# Designing a minibinder for a FAS1-like dehydratase domain

This site on a FAS1-like dehydratase domain-containing protein from Chloroflexota poses a mixed chemical problem. A strand offers backbone hydrogen bonds, neighboring helices present nonpolar side chains, and loops carry both positive and negative charges. How can a 67-residue binder accommodate all three?

Target sequence: MEHMPLQDLDSGHEFPPESLVISESEAAAYAAAVGDRSAQPSERVPSMAVIAAGLSRFIKQLGLADGTVEVVHASQEASFNRPITPGDILQIRATLKSNAERRGSRFATVEMLFVDDAGEAVAEASSLIVVNAS

Starting binder: RYIHLEPGETLRITLLSPNEIRVTVGGKTYLVMRKDGGAPVAVRDDGEVEEDDSEVSSAFFLLSRYL

Structure prediction before any mutation:
Amino acid sequence: MEHMPLQDLDSGHEFPPESLVISESEAAAYAAAVGDRSAQPSERVPSMAVIAAGLSRFIKQLGLADGTVEVVHASQEASFNRPITPGDILQIRATLKSNAERRGSRFATVEMLFVDDAGEAVAEASSLIVVNAS
Amino acid sequence: RYIHLEPGETLRITLLSPNEIRVTVGGKTYLVMRKDGGAPVAVRDDGEVEEDDSEVSSAFFLLSRYL
Repeated sequence: MEHMPLQDLDSGHEFPPESLVISESEAAAYAAAVGDRSAQPSERVPSMAVIAAGLSRFIKQLGLADGTVEVVHASQEASFNRPITPGDILQIRATLKSNAERRGSRFATVEMLFVDDAGEAVAEASSLIVVNAS
Repeated sequence: RYIHLEPGETLRITLLSPNEIRVTVGGKTYLVMRKDGGAPVAVRDDGEVEEDDSEVSSAFFLLSRYL
């Protein structure tokens, strides 16, 4: 797995675009894991499943997925222009919006734009993560 | 009632503590708390207790990770 450690990146870094397709079975697994009994995963992907799937790709690329440092998902913003259907083909365009060190912790904001195969923006998300010194 | 994200609405989630988040959606603010492995419970800022919902429940589990 190729990745660029967060500490080596500047604010404004643009990640390579990523493809995302969430299957019905993946949507159902998410709904079950979070206890969402109202979910209809054959019809609609839970909104936070979309965000989680996207963010995990960039967390992995930043070298933060192996458990060697403490990572806190401190806040999340998200908006959807429409529901995401299982099987929708999405492209994620992500930017490291900010990346700053304060008092031994690193504060990073990852912004994601989800675009469908017609080129239309379907969702936006902004994730604040904090990497603490261990 | 279920809390779900309507098109065009912005969901904002802030981690307050390992068992507590604040959620803002649809012009409403919720305090979401989880005790000792139980299901999260959402309370609106006007004192109404909401049945747990997919969007609010999902938000809790997205932000509650710690090492």

All structures and binding effects described here come from prediction rather than measurement. Each round tests swaps in the binder against the baseline, the best design so far.

## Round 1: L11D/S54R

Problem: What happens when L11D/S54R adds charges to the first strand and a loop?

Solution: Predicted affinity falls sharply, and no reliable pose emerges. L11 had rested against target M48, while S54 hydrogen-bonded to target D36. Aspartate is probably a poor neighbor for nonpolar methionine, though either swap could be responsible.

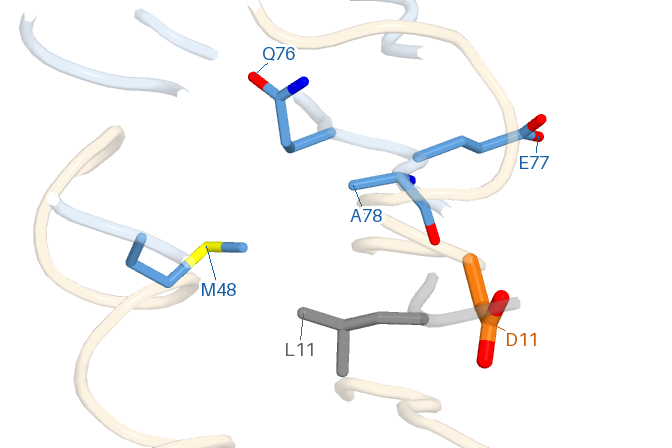
L11D overlaid on the earlier pose near target M48, Q76, E77 and A78, with the old side chain gray, the new orange and target residues blue. In every panel, a dashed line is a polar contact in that particular model; only those that persist from model to model count as bonds in the text.

## Round 2: L11I

Problem: Does L11I, which only moves a side-chain branch, matter?

Solution: Predicted affinity rises, and I11 joins the baseline. It keeps the backbone hydrogen bond to target A78 and now leans on that residue instead of target M48. Isoleucine branches near the backbone and suits strands, so it may steady the pairing.

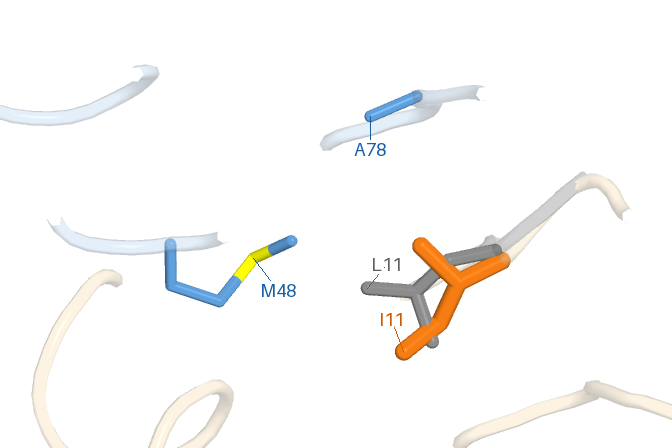
L11I beside target M48 and A78.

## Round 3: G8D/T10S/L15I

Problem: How does G8D/T10S/L15I, in and before the first strand, fare?

Solution: It is strongly disfavored by the calculation, with no trustworthy placement. G8 and L15 had made backbone hydrogen bonds to target F80 and A74, and T10 touched target E77. Glycine may permit a backbone shape that aspartate resists, but the three effects cannot be separated.

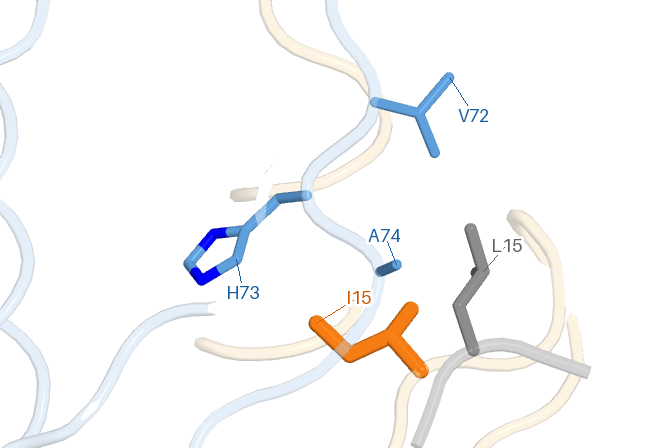
L15I overlaid on the earlier pose near target V72, H73 and A74.

## Round 4: Y2E/F61D/R65K

Problem: What follows when Y2E/F61D/R65K turns two aromatics into acids and arginine into lysine?

Solution: Predicted affinity decreases greatly, and the pose becomes uncertain. Y2 had no stable contact, F61 covered target Y30, A33 and V34, and R65 reached target A52 and S56. Placing a charge on the nonpolar patch under F61 is a plausible cause.

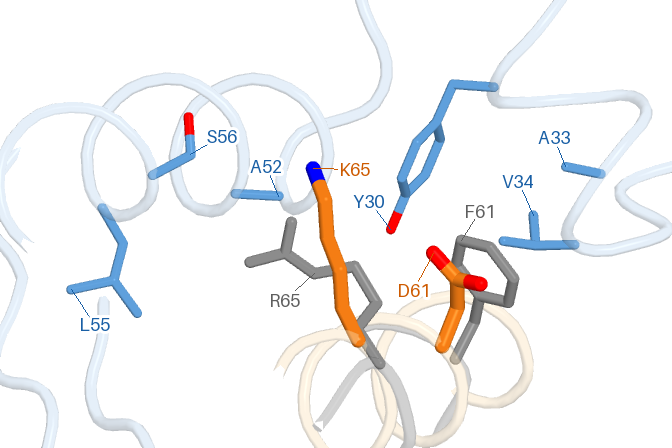
F61D and R65K with target Y30, A33, V34, A52, L55 and S56.

## Round 5: D53P/S57R/L62D

Problem: What does D53P/S57R/L62D do in and just before the helix?

Solution: Predicted affinity is lower. L62 had nestled among target M48, I51, A52, H73 and Q76, but D62 meets only target Y30 as the pose shifts. P53 gives up a salt bridge to target R37, and R57 finds no partner. The cost of burying aspartate may explain the shift.

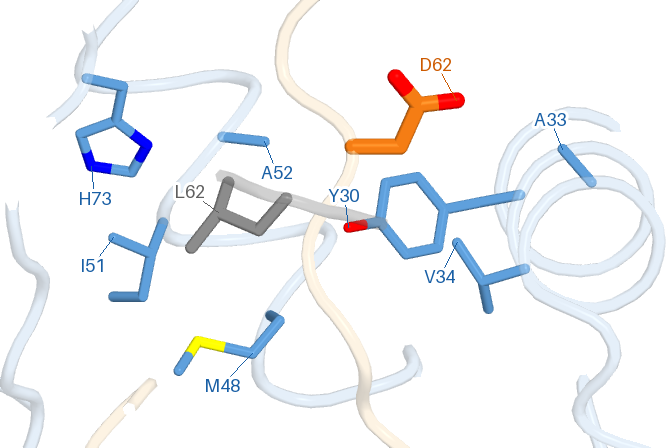
L62D with target Y30, M48, I51, A52 and H73.

## Round 6: T24E/S57R/S58A

Problem: How does S57R fare as part of T24E/S57R/S58A?

Solution: The combination is favored by the calculation and carried forward. S58 had hydrogen-bonded to target Y30 and touched target M48, whereas A58 sits against target V34. Binder E55 gains a hydrogen bond to the backbone of target S47. Neither E24 nor R57 holds a contact, making helix-friendly alanine a likely but unproven contributor.

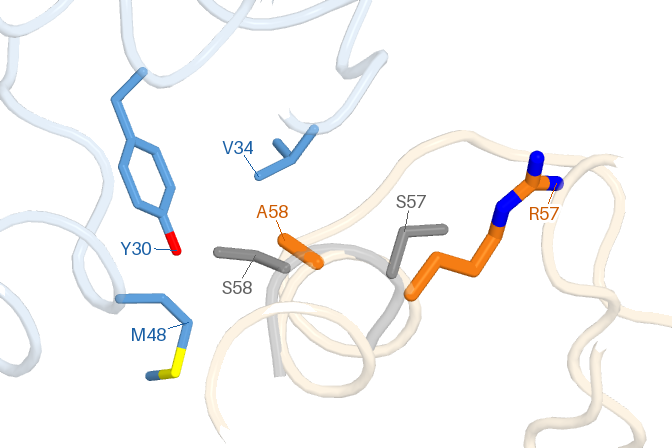
S58A and S57R near target Y30, V34 and M48.

## Round 7: E9F/R12K/E55N

Problem: What comes of E9F/R12K/E55N, spread across loop, strand and helix?

Solution: Predicted affinity decreases. F9 adds a backbone hydrogen bond to target F80, and K12 preserves the salt bridge to target E77. N55, however, loses the hydrogen bonds E55 made to target S47 and M48, perhaps because it is shorter and uncharged.

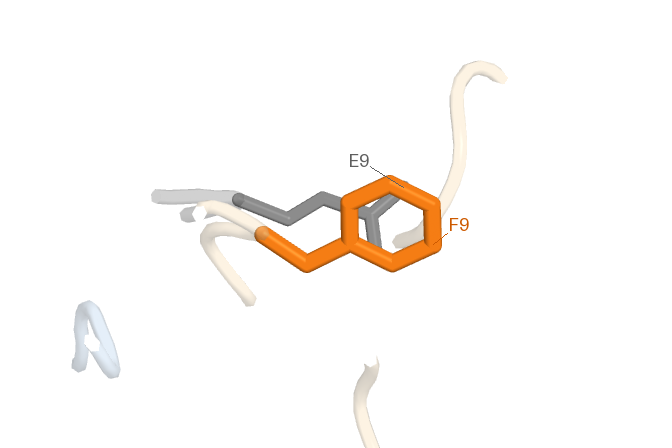
E9F, with no target residue close enough to be drawn.

## Round 8: P7V

Problem: What is the effect of P7V in the N-terminal loop?

Solution: Predicted affinity is essentially unchanged, so P7 stays. Proline only grazes target F80 and N81, and valine only grazes target F80, consistent with a peripheral position.

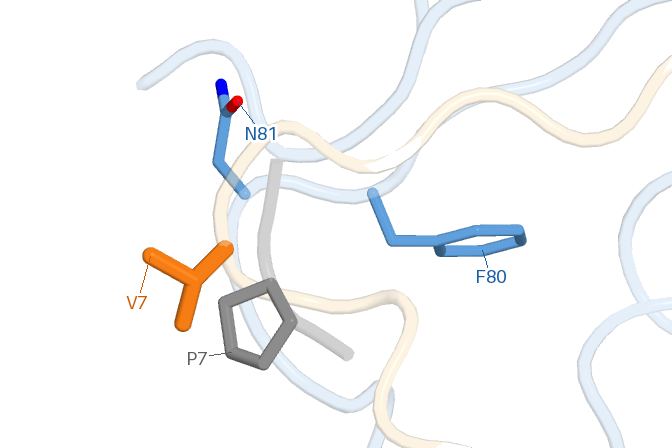
P7V near target F80 and N81.

## Round 9: H4R/V25L

Problem: What does H4R/V25L do in the N-terminal loop and second strand?

Solution: Predicted affinity increases, giving a new baseline. H4 had lain against target R44, while R4 forms a salt bridge with target D36 and a hydrogen bond with target S38. Position 25 stays off the interface, so arginine's reach and charge offer the likelier explanation.

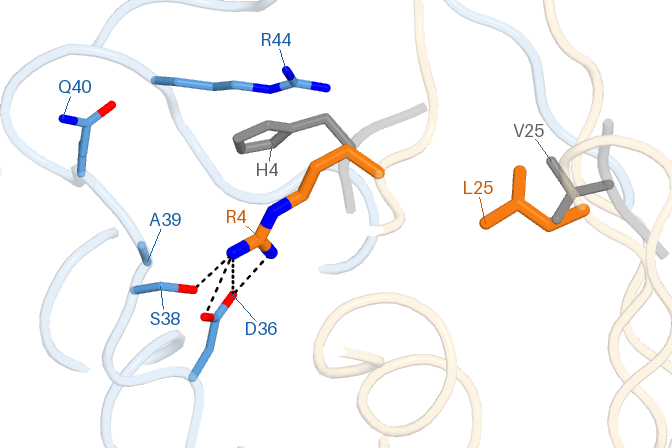
H4R and V25L, shown with target D36, S38, A39, Q40 and R44.

## Round 10: V43Y/Y66P/L67F

Problem: How does V43Y/Y66P/L67F, in the fourth strand and the tail, compare?

Solution: It is computed to be favorable, and all three swaps are kept. P66 surrenders tyrosine's contacts with target I59 and V71, but F67 takes them over and also reaches target L55 and H73. L67 had touched only target V72. The terminal ring appears to suit this largely nonpolar patch. Y43 stays clear of the target, while binder Y2 gains a hydrogen bond to target D36.

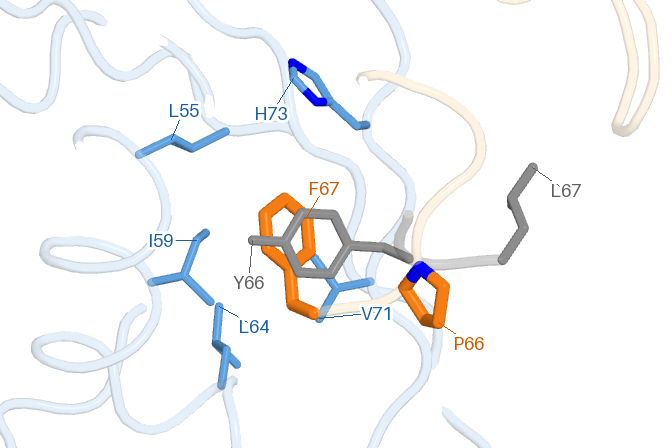
L67F and Y66P near target L55, I59, V71 and H73, with the old binder overlaid on the new pose.

## Round 11: L5T/I13S/A58F

Problem: What results from L5T/I13S/A58F, with two polar substitutions and a larger helix residue?

Solution: Predicted affinity falls steeply. T5 loses leucine's packing against target F80, and S13 keeps only the backbone bond to target Q76. F58 extends beyond target V34 to Y30, M48 and A49. Its added contact may fail to repay those losses, or may itself crowd the interface.

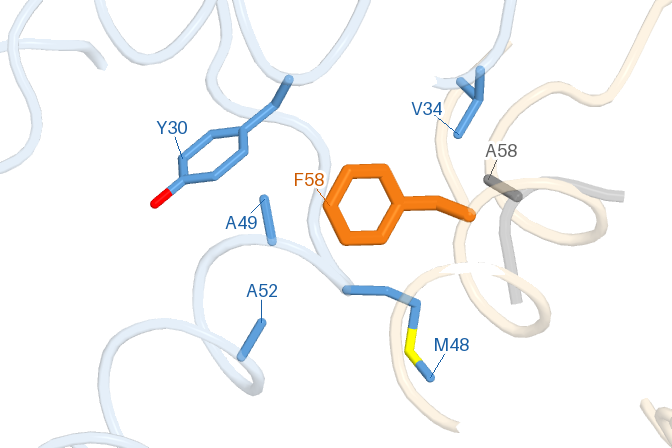
A58F among target Y30, V34, M48, A49 and A52.

## Round 12: E9K/D53P/L62Q

Problem: What happens when E9K/D53P/L62Q alters two loops and the helix?

Solution: The calculation disfavors it. K9 stays as marginal as E9, and P53 forfeits hydrogen bonds to target R37 and S38. Q62 remains near target A52 and H73 but brings a polar amide into partly nonpolar surroundings. Both polar replacements of L62 come with D53P, so the blame is ambiguous.

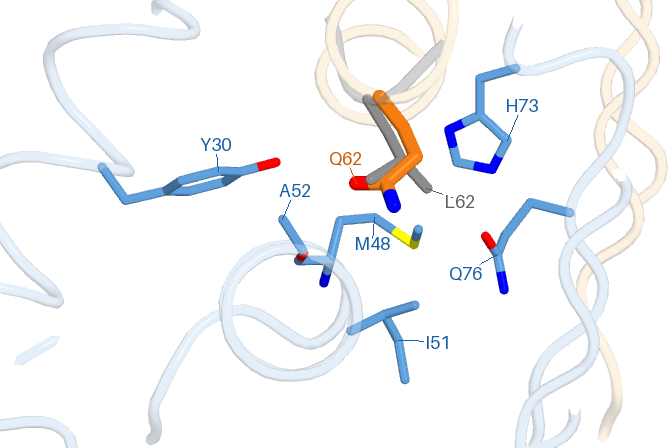
L62Q among target M48, I51, A52, H73 and Q76.

## Round 13: L5R/G8A/E9K

Problem: How does the N-terminal loop respond to L5R/G8A/E9K?

Solution: Predicted affinity is lower. R5 abandons target R44 and F80, possibly repelled by the former. A8 loses the backbone bond to target F80, which K9 picks up along with a hydrogen bond to target S47. The loop seems to rearrange, and binder Y2 lets go of target D36.

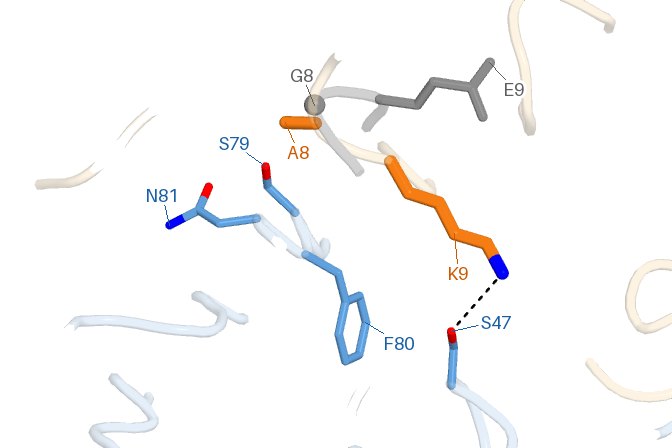
E9K and G8A near target S47, S79, F80 and N81.

## Round 14: Y2W/E9I/E55N

Problem: What does Y2W/E9I/E55N do to the N-terminal loop and helix?

Solution: It is computed to be highly unfavorable. W2 touches target D36 and P46 but lacks tyrosine's hydroxyl and loses the hydrogen bond to that aspartate. I9 remains peripheral, and N55 again detaches from target S47. The missing polar anchors may account for the decline.

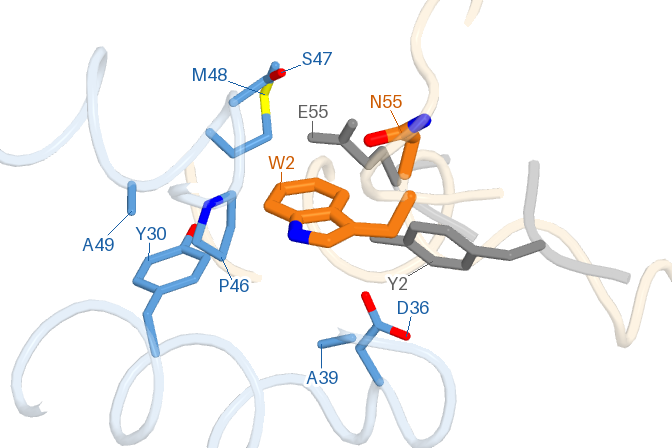
Y2W and E55N near target D36, A39, P46 and S47, with the old binder overlaid on the new pose.

## Round 15: L5V/M33I/E48T

Problem: What is the result of L5V/M33I/E48T, which introduces three beta-branched residues?

Solution: Predicted affinity is higher, and this becomes the baseline. V5 retains leucine's backbone bond to target R44 and contact with target F80, and adds target S47. A compact nonpolar group seems to fit here. Binder I33 and T48 lie off the interface but could contribute through the fold.

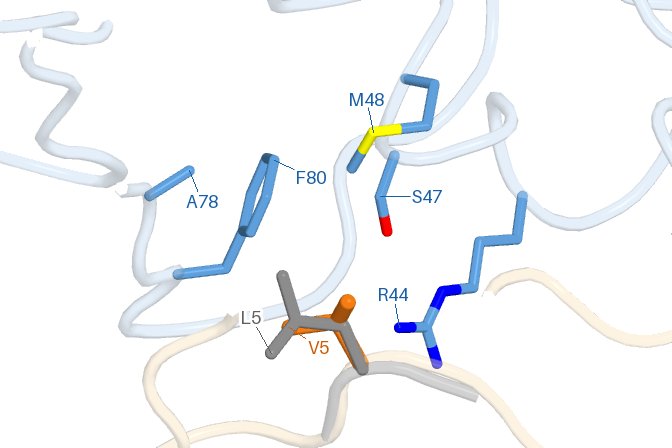
L5V among target R44, S47, M48, A78 and F80.

## Round 16: E9S/D53N/F61V

Problem: What follows when E9S/D53N/F61V removes two charges and a ring?

Solution: Predicted affinity decreases markedly. S9 stays marginal, and V61 still meets target V34, though with less surface to offer. N53 removes a like-charge pairing with target D36 but also loses the hydrogen bond to the backbone of target R37, which may matter more.

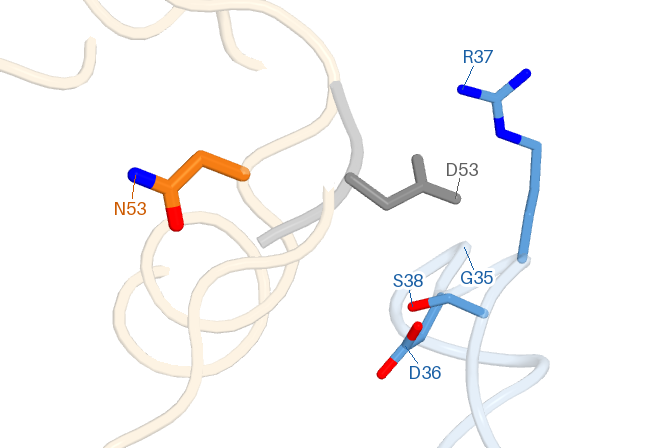
D53N near target G35, D36, R37 and S38.

## Round 17: E9F/L63S/R65K

Problem: How does E9F/L63S/R65K, at both ends of the chain, fare?

Solution: The calculation strongly disfavors it. F9 gains contact with target S47 and F80, but binder Y2 loses target D36 and A39. S63 only brushes target H73, which L63 had pressed against, and position 65 has no partner either way. A displaced loop and thinner helix packing are both possible causes.

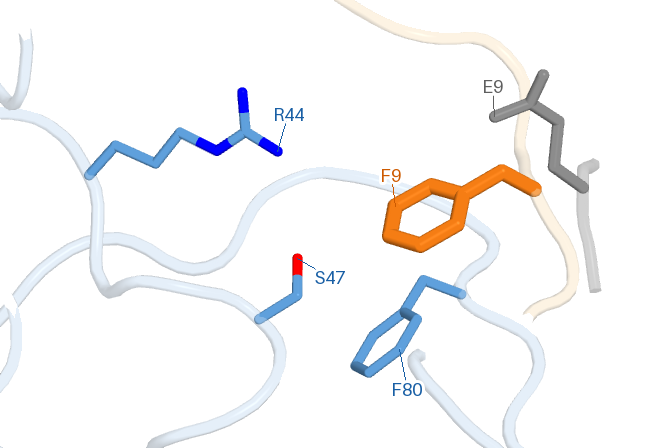
E9F near target R44, S47 and F80.

## Round 18: F61R

Problem: What does F61R do alone in the helix?

Solution: Predicted affinity falls. R61 touches target Y30 and A33 as well as V34, phenylalanine's partner, while binder L62 loses target M48. A charged group probably suits this nonpolar surface less well, despite its wider reach.

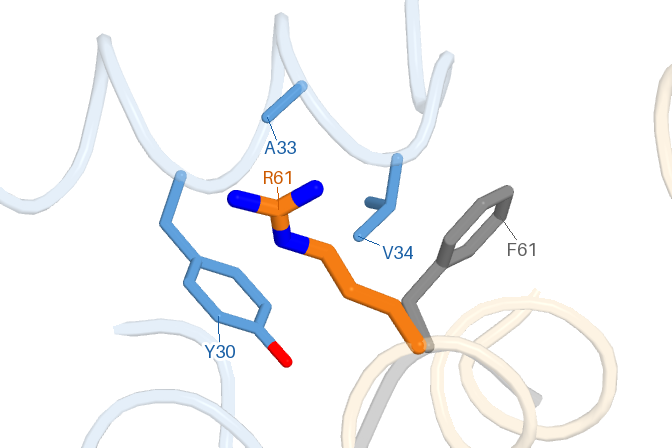
F61R against target Y30, A33 and V34.

## Round 19: R65H

Problem: Does R65H, just past the helix, make a difference?

Solution: Predicted affinity holds about level, and R65 remains. Neither side chain keeps a lasting target contact in this baseline, which fits the neutral result.

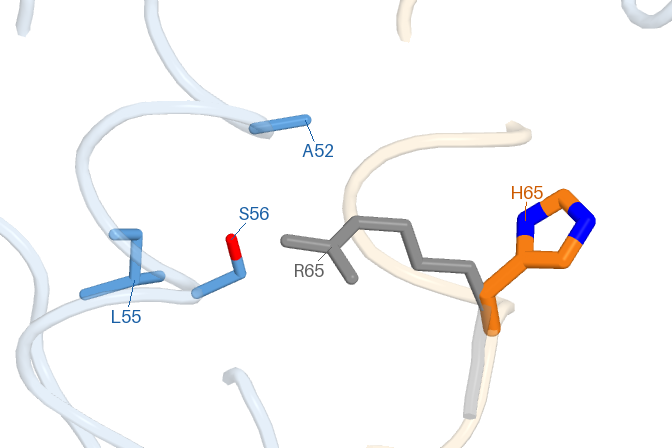
R65H near target A52, L55 and S56.

## The resulting design

The best design overall comes from round 15 and carries H4R/L5V/L11I/T24E/V25L/M33I/V43Y/E48T/S57R/S58A/Y66P/L67F. Its predicted affinity is far higher than the starting binder's, and its interface is modelled with confidence.

Final binder: RYIRVEPGETIRITLLSPNEIRVELGGKTYLVIRKDGGAPVAYRDDGTVEEDDSEVRAAFFLLSRPF

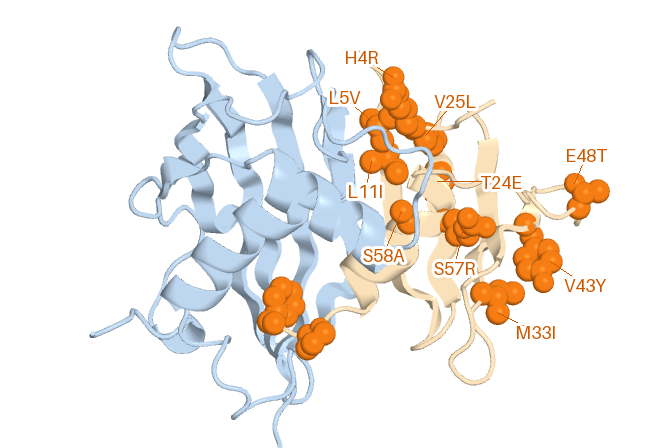
The final complex, with the target pale blue, the binder pale orange and side chains that differ from the start as orange spheres.

## What does this target want from a binder?

The predictions favor a backbone that pairs with the target strand: binder G8, I11, I13 and L15 bond to target F80, A78, Q76 and A74. Isoleucine is preferred to leucine at position 11, and positively charged R12 complements target E77.

They also favor a nonpolar helix face and tail. Small A58 and aromatic F61 meet target V34, L62 sits among target M48, I51 and A52, L63 rests on target H73, and F67 covers target L55, I59 and V71.

Around the target's loops, the favored design uses compact V5 against F80 and hydrogen bonds from binder Y2, D53 and E55 to target D36, R37 and S47. Binder R4 ends up beside target R44, without its earlier salt bridge.

The calculations argue against charge at binder position 61. Less certainly, because the swaps come in groups, they discourage polar residues at 5, 11, 13, 62 and 63, bulk at 58, and replacing Y2, G8, D53 or E55. Additional contacts alone do not ensure higher predicted affinity.